# Side-chain changes in a minibinder for a GrpB family protein

The target was a GrpB family protein from Chloroflexota.

Target sequence: MVVTLVEEYNPVWLLWFEQLKMRLEAALHGLPHTIEHVGSTAVLGVTAKPIIDITIITEAGGFPAVRGRLAAIGYDHVGDQEIPGREVFKIPDEALKASLPAHHLYVCENWARPLIEFLAYRDFMRRHPEWRQKLNALKHSLCEQYDNDRQAYIDGKSDMVKEITRLALIEVTKGSPSP

Starting minibinder sequence: QQDFSEGEKAVAFAELLALALKLMELINSGADNDAERRRYFERFLRIFNQLSPSNKRQFYQELQKFYREYQ

Every structure and binding outcome described here was computed rather than measured in an experiment.

## Helix contacts around the target's Glu18 and Pro11

The first candidate carried R37H in the binder's second helix, and predicted affinity fell sharply from that of the starting design. Arg37 had formed a salt bridge with the target's Glu18, whereas the histidine version could not be placed on the target with confidence. Histidine is shorter and mostly uncharged at neutral pH, so it probably could not maintain that pairing.

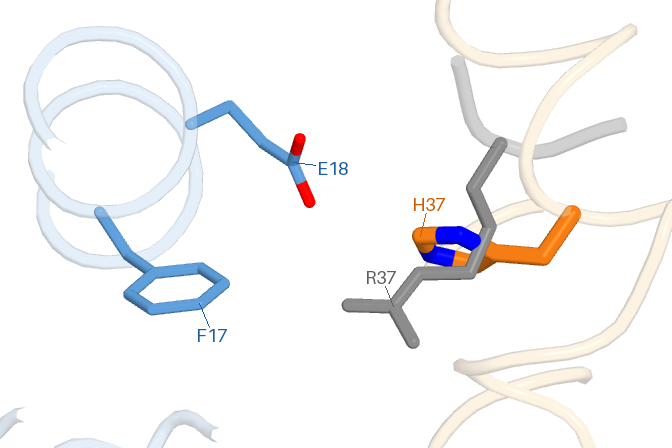
R37H is shown near the target's Phe17 and Glu18, with the old side chain gray, the new one orange and target residues blue. In every panel, a dashed line is a polar contact in that particular model; a bond that most other predictions lack is treated as absent in the text.

With L63A, in the third helix, predicted binding was stronger. Alanine still lay against the target's Pro11, as leucine had. Nearby, the binder's Phe59 gained contact with the target's Val12, and its Tyr60 gained hydrogen bonds to Glu7 and, through the backbone, Asn10. Binder residues Leu23 and Leu45 lost touch with Leu14 and Met22, respectively. The smaller side chain may have let the third helix settle more favorably. This candidate became the running best.

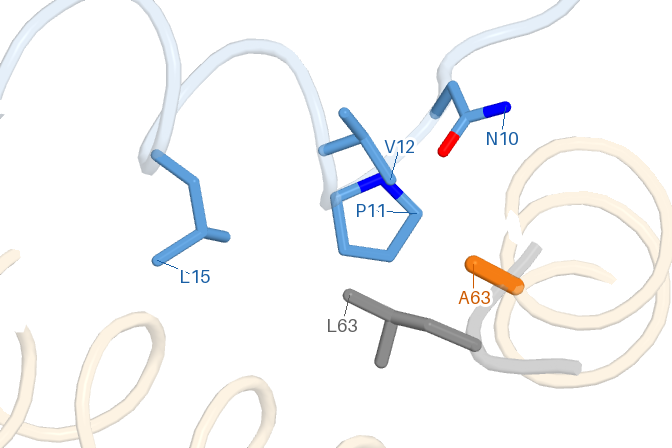
L63A is shown with the target's Asn10, Pro11, Val12 and Leu15.

Next came M24H and I27A together in the first helix, and the modelled interface deteriorated. His24 kept methionine's contacts with the target's Pro11, Leu14 and Leu44, and added packing and a hydrogen bond with Tyr9. Ala27 still touched Leu14 and gained a backbone hydrogen bond to the target's Arg126. A polar ring and a lone methyl group may have covered this greasy patch less well despite the new bonds, but neither mutation was tested alone.

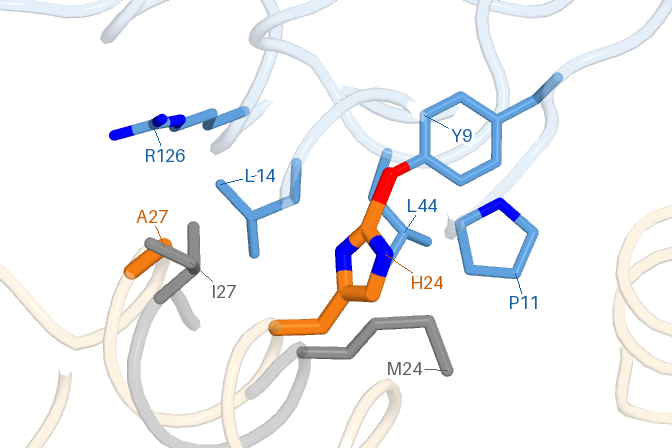
M24H and I27A are shown with the target's Tyr9, Pro11, Leu14, Leu44 and Arg126.

## The third helix and the target's N-terminal segment

Y60Q had a strongly negative predicted effect. In the running best, Tyr60 hydrogen-bonded to the target's Glu7 and Trp13, made a backbone hydrogen bond with Asn10, and rested against Asn10, Val12 and Trp16. The glutamine candidate had no reliable modelled binding position. Glutamine can form hydrogen bonds, but lacks the broad ring that seemed to suit this site.

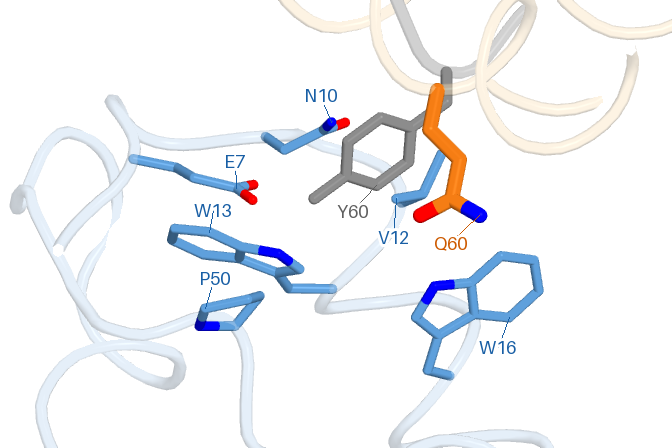
Y60Q is shown among the target's Glu7, Asn10, Val12, Trp13 and Trp16.

Predicted binding was also much weaker with Y60S, and again the binder's placement was uncertain. Serine retains a hydroxyl group but holds it close to the backbone. It presumably could neither reach tyrosine's side-chain partners nor cover the target's Val12 and Trp16.

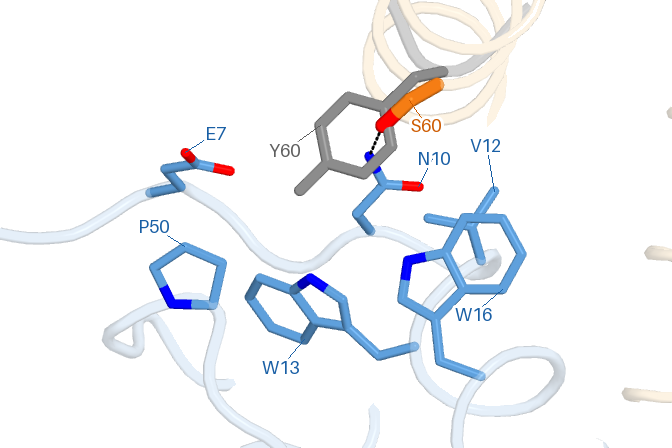
Y60S is shown among the target's Glu7, Asn10, Val12, Trp13 and Trp16.

Farther along the helix, Y67F lowered predicted affinity steeply. Phenylalanine preserved tyrosine's packing against the target's Tyr9, Pro11 and Gly45, but the hydrogen bond to the Gly45 backbone disappeared. Because these side chains differ only by a hydroxyl, the comparison suggested that this bond mattered greatly. Loops often leave backbone groups exposed, and a binder that covers them usually does better to offer a polar partner.

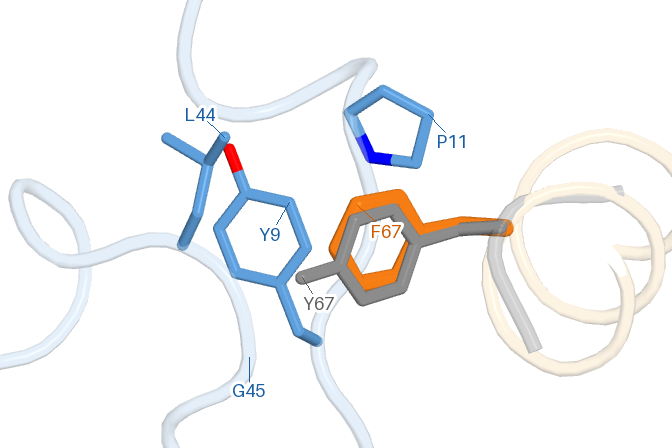
Y67F is shown with the target's Tyr9, Pro11, Leu44 and Gly45.

When Y67M was tried, the modelled interface deteriorated markedly. Methionine touched the target's Tyr9 and Pro11 but lost both the packing and the hydrogen bond at Gly45. Elsewhere, the binder's Ala20, Met24 and Leu45 gained contacts with Pro11, Tyr9 and Met22, respectively, while its Asp34 lost a salt bridge to Lys21 and its Phe41 left Gln19. Like phenylalanine, methionine lacks the hydroxyl, which plausibly explained both results.

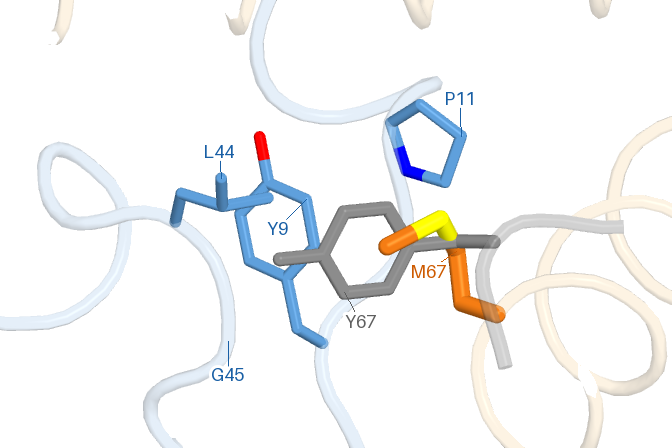
Y67M is shown with the target's Tyr9, Pro11, Leu44 and Gly45.

At the neighboring position, R68Q weakened predicted binding. Arg68 had formed a salt bridge with Glu8 in the target's N-terminal loop, and the shorter, neutral glutamine only grazed that residue. The loss of charge pairing was the likely cause. The running best still carried L63A alone.

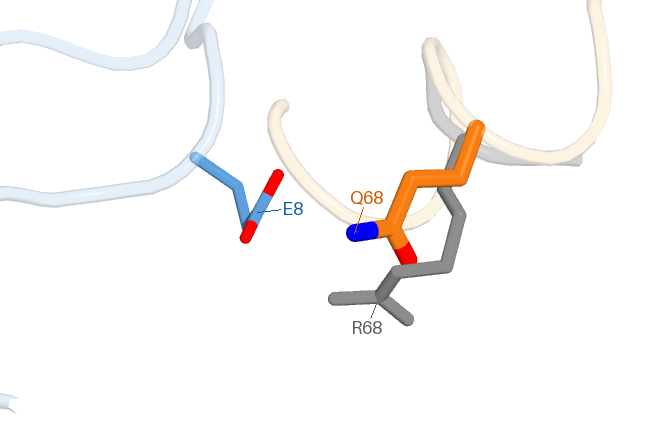
R68Q is shown beside the target's Glu8.

## The first helix and the target's Leu14 and Leu44

The following candidate combined I27V and N28E, and predicted affinity rose. Ile27 had been touching only the target's Leu14, whereas Val27 met both Leu14 and Leu44. Asn28 had merely brushed Leu44, but Glu28 lay against it, perhaps using the nonpolar stem of its longer side chain. The binder's Ala63 lost its contact with Pro11. Better coverage of Leu44 was a plausible explanation, although the benefit could not be assigned to either mutation. Both joined L63A in the new running best.

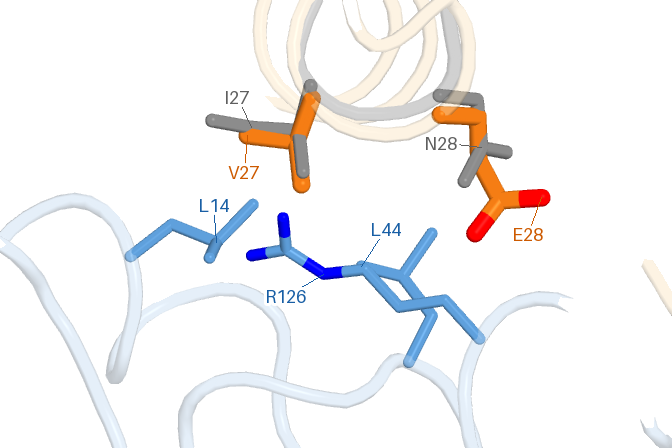
I27V and N28E are shown with the target's Leu14, Leu44 and Arg126.

## The target's Met22 and the wider interface

R38F, in the second helix, left predicted affinity essentially unchanged. Arg38 had leaned on the target's Met22 and formed a salt bridge with Glu25. Phenylalanine kept only the Met22 contact. The salt bridge therefore appeared dispensable, at least when a large nonpolar side chain covered the methionine. The running best kept its arginine.

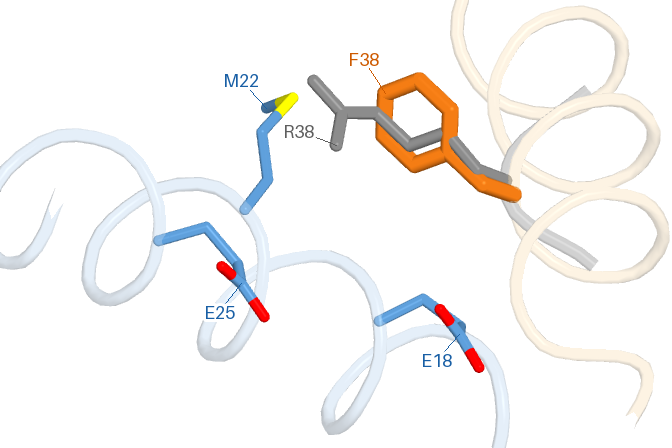
R38F is shown with the target's Glu18, Met22 and Glu25.

For R38F combined with Y60Q, the predicted effect was negative. Phe38 again touched the target's Met22 without pairing with Glu25. Gln60 retained the backbone hydrogen bond with Asn10 and contact with Val12 and Trp16, but lost the bonds to Glu7 and Trp13 and the packing on Asn10. Since R38F alone had been neutral, Y60Q was the likelier cause.

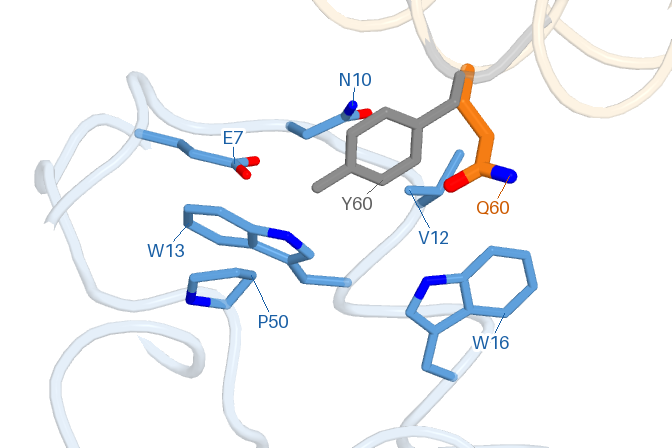
Y60Q is shown with the target's Glu7, Asn10, Val12, Trp13 and Trp16.

Pairing R39K with Y60Q left predicted binding about level with the running best. Neither arginine nor lysine at binder position 39 touched the target consistently. Gln60 kept and lost the same contacts as in the previous candidate, while the binder's Phe48 newly met the target's Trp16. That contact may have compensated, but the contacts did not show how a change at position 39 could bring it about. The cost of losing Tyr60 thus seemed to depend on the surrounding sequence. Neither mutation was kept.

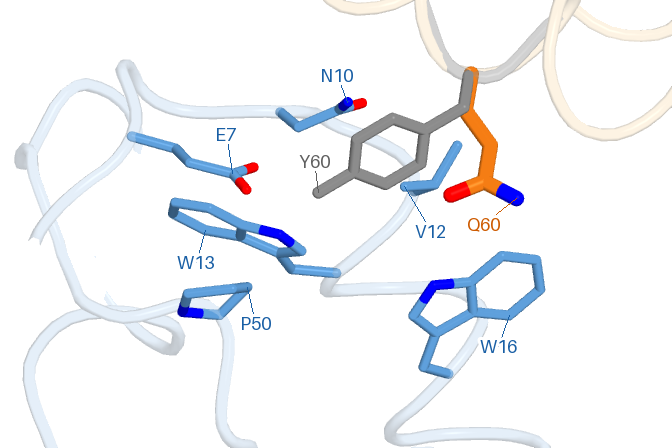
Y60Q is shown near the target's Glu7, Asn10, Val12, Trp13 and Trp16.

With R38K and F44V, both in the second helix, predicted affinity fell. Lysine kept arginine's charge but held on to neither Met22 nor Glu25 of the target. Val44 still touched the target's Leu15, with less bulk than phenylalanine. The binder's Leu23 lost Leu15, and its Leu45 gained Met22. Thinner coverage of Leu15, the loss of position 38's contacts, or both could have been responsible.

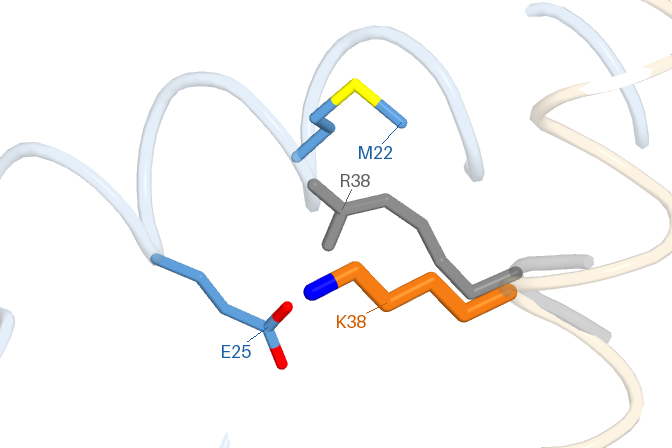
R38K is shown with the target's Met22 and Glu25.

The combination of E42I and R68N gave weaker predicted binding. Glu42, in the second helix, had only skimmed the target's Met22, and isoleucine made no lasting contact. Asn68 scarcely reached the target's Glu8, so the salt bridge was lost. This echoed R68Q and again suggested a need for a long, positive side chain there, though E42I may have contributed.

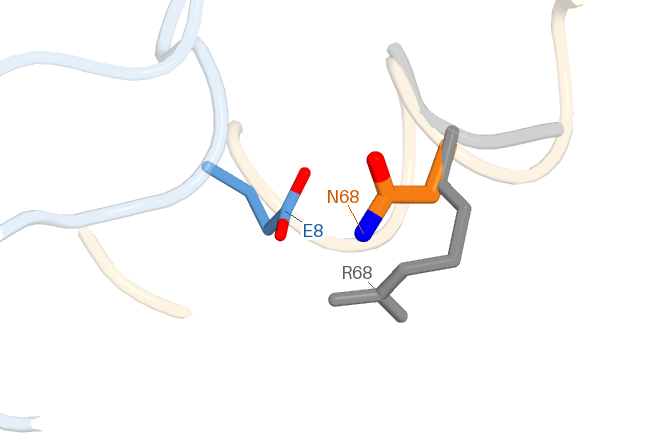
R68N is shown beside the target's Glu8.

E42I together with Q71L had a neutral predicted effect, and the running best stood. Ile42 again stayed clear of the target, as did both glutamine and leucine at the binder's C-terminal position 71. The binder's Gln64 stopped packing against the target's Glu8, at no evident cost. Added hydrophobicity apparently offered little where it did not reach the target. The result also pointed toward R68N as the cause of the preceding decline.

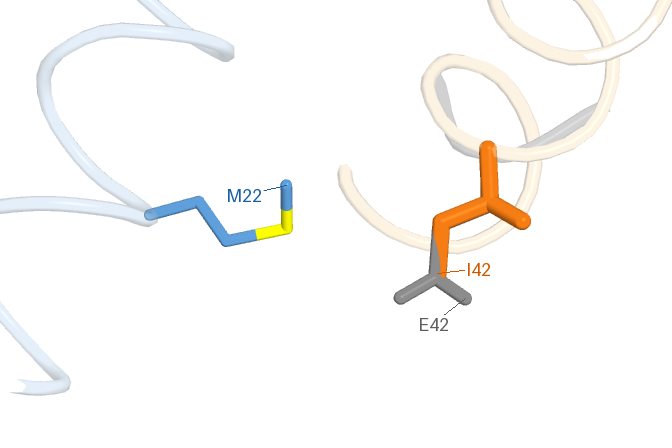
E42I is shown near the target's Met22.

With A20T and R38K, the modelled interface deteriorated. Ala20, in the first helix, had lightly touched the target's Pro11 and Leu15, and threonine pressed against Leu15. Lys38 again lost Met22 and Glu25. The binder's Leu45 gained Met22, but its Leu23 lost Leu15, Phe59 lost Val12, and Tyr60 lost the hydrogen bond to Glu7. Threonine's branched side chain may have shifted the fit. However, both candidates containing R38K had declined, so lysine was also suspect.

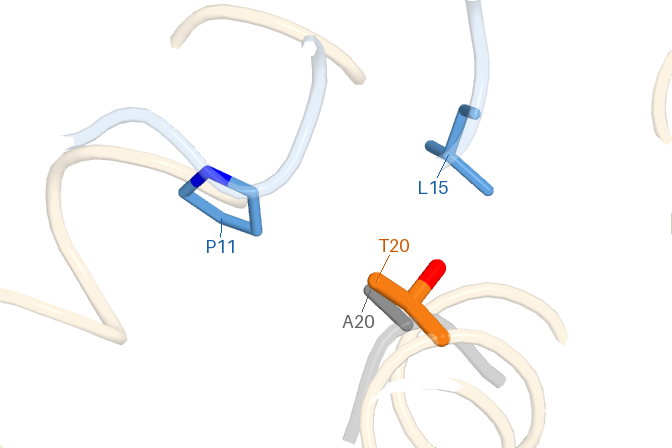
A20T is shown with the target's Pro11 and Leu15.

## The whole interface

The best design overall carried I27V, N28E and L63A. Its predicted binding was far stronger than that of the starting design, and its interface was modelled with confidence.

Final sequence: QQDFSEGEKAVAFAELLALALKLMELVESGADNDAERRRYFERFLRIFNQLSPSNKRQFYQEAQKFYREYQ

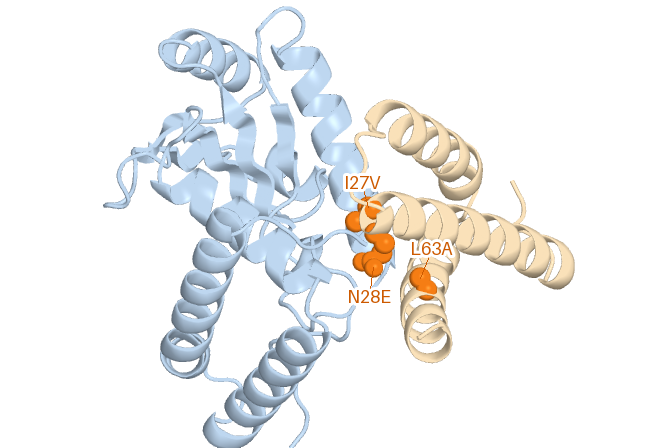
The final complex is shown with the target pale blue, the binder pale orange and the side chains that differ from the start as orange spheres.

The predictions favored tyrosines at binder positions 60 and 67, each combining ring packing with hydrogen bonding. Tyr67 needed its hydroxyl, apparently for the target's Gly45 backbone. Tyr60 linked Glu7, Asn10, Val12, Trp13 and Trp16, although glutamine was tolerated there in one combination. Between them, small Ala63 was preferred to leucine. Arginine was favored at position 37, facing the target's Glu18, and at position 68, facing Glu8. Position 38 accepted arginine or phenylalanine, both of which covered Met22.

The favored design also covered the target's nonpolar surface, with Met24, Val27 and Glu28 around Leu44, the first two also on Leu14, and Leu23, Phe41 and Phe44 on Leu15. Phe41 and the salt bridge from the binder's Asp34 to Lys21 remained, but neither position was varied.

The predictions argued against removing either tyrosine, placing histidine at 37 or using a neutral amide at 68. Less certainly, since these changes came only in pairs, they discouraged lysine at 38, threonine at 20, histidine at 24, alanine at 27 and valine at 44.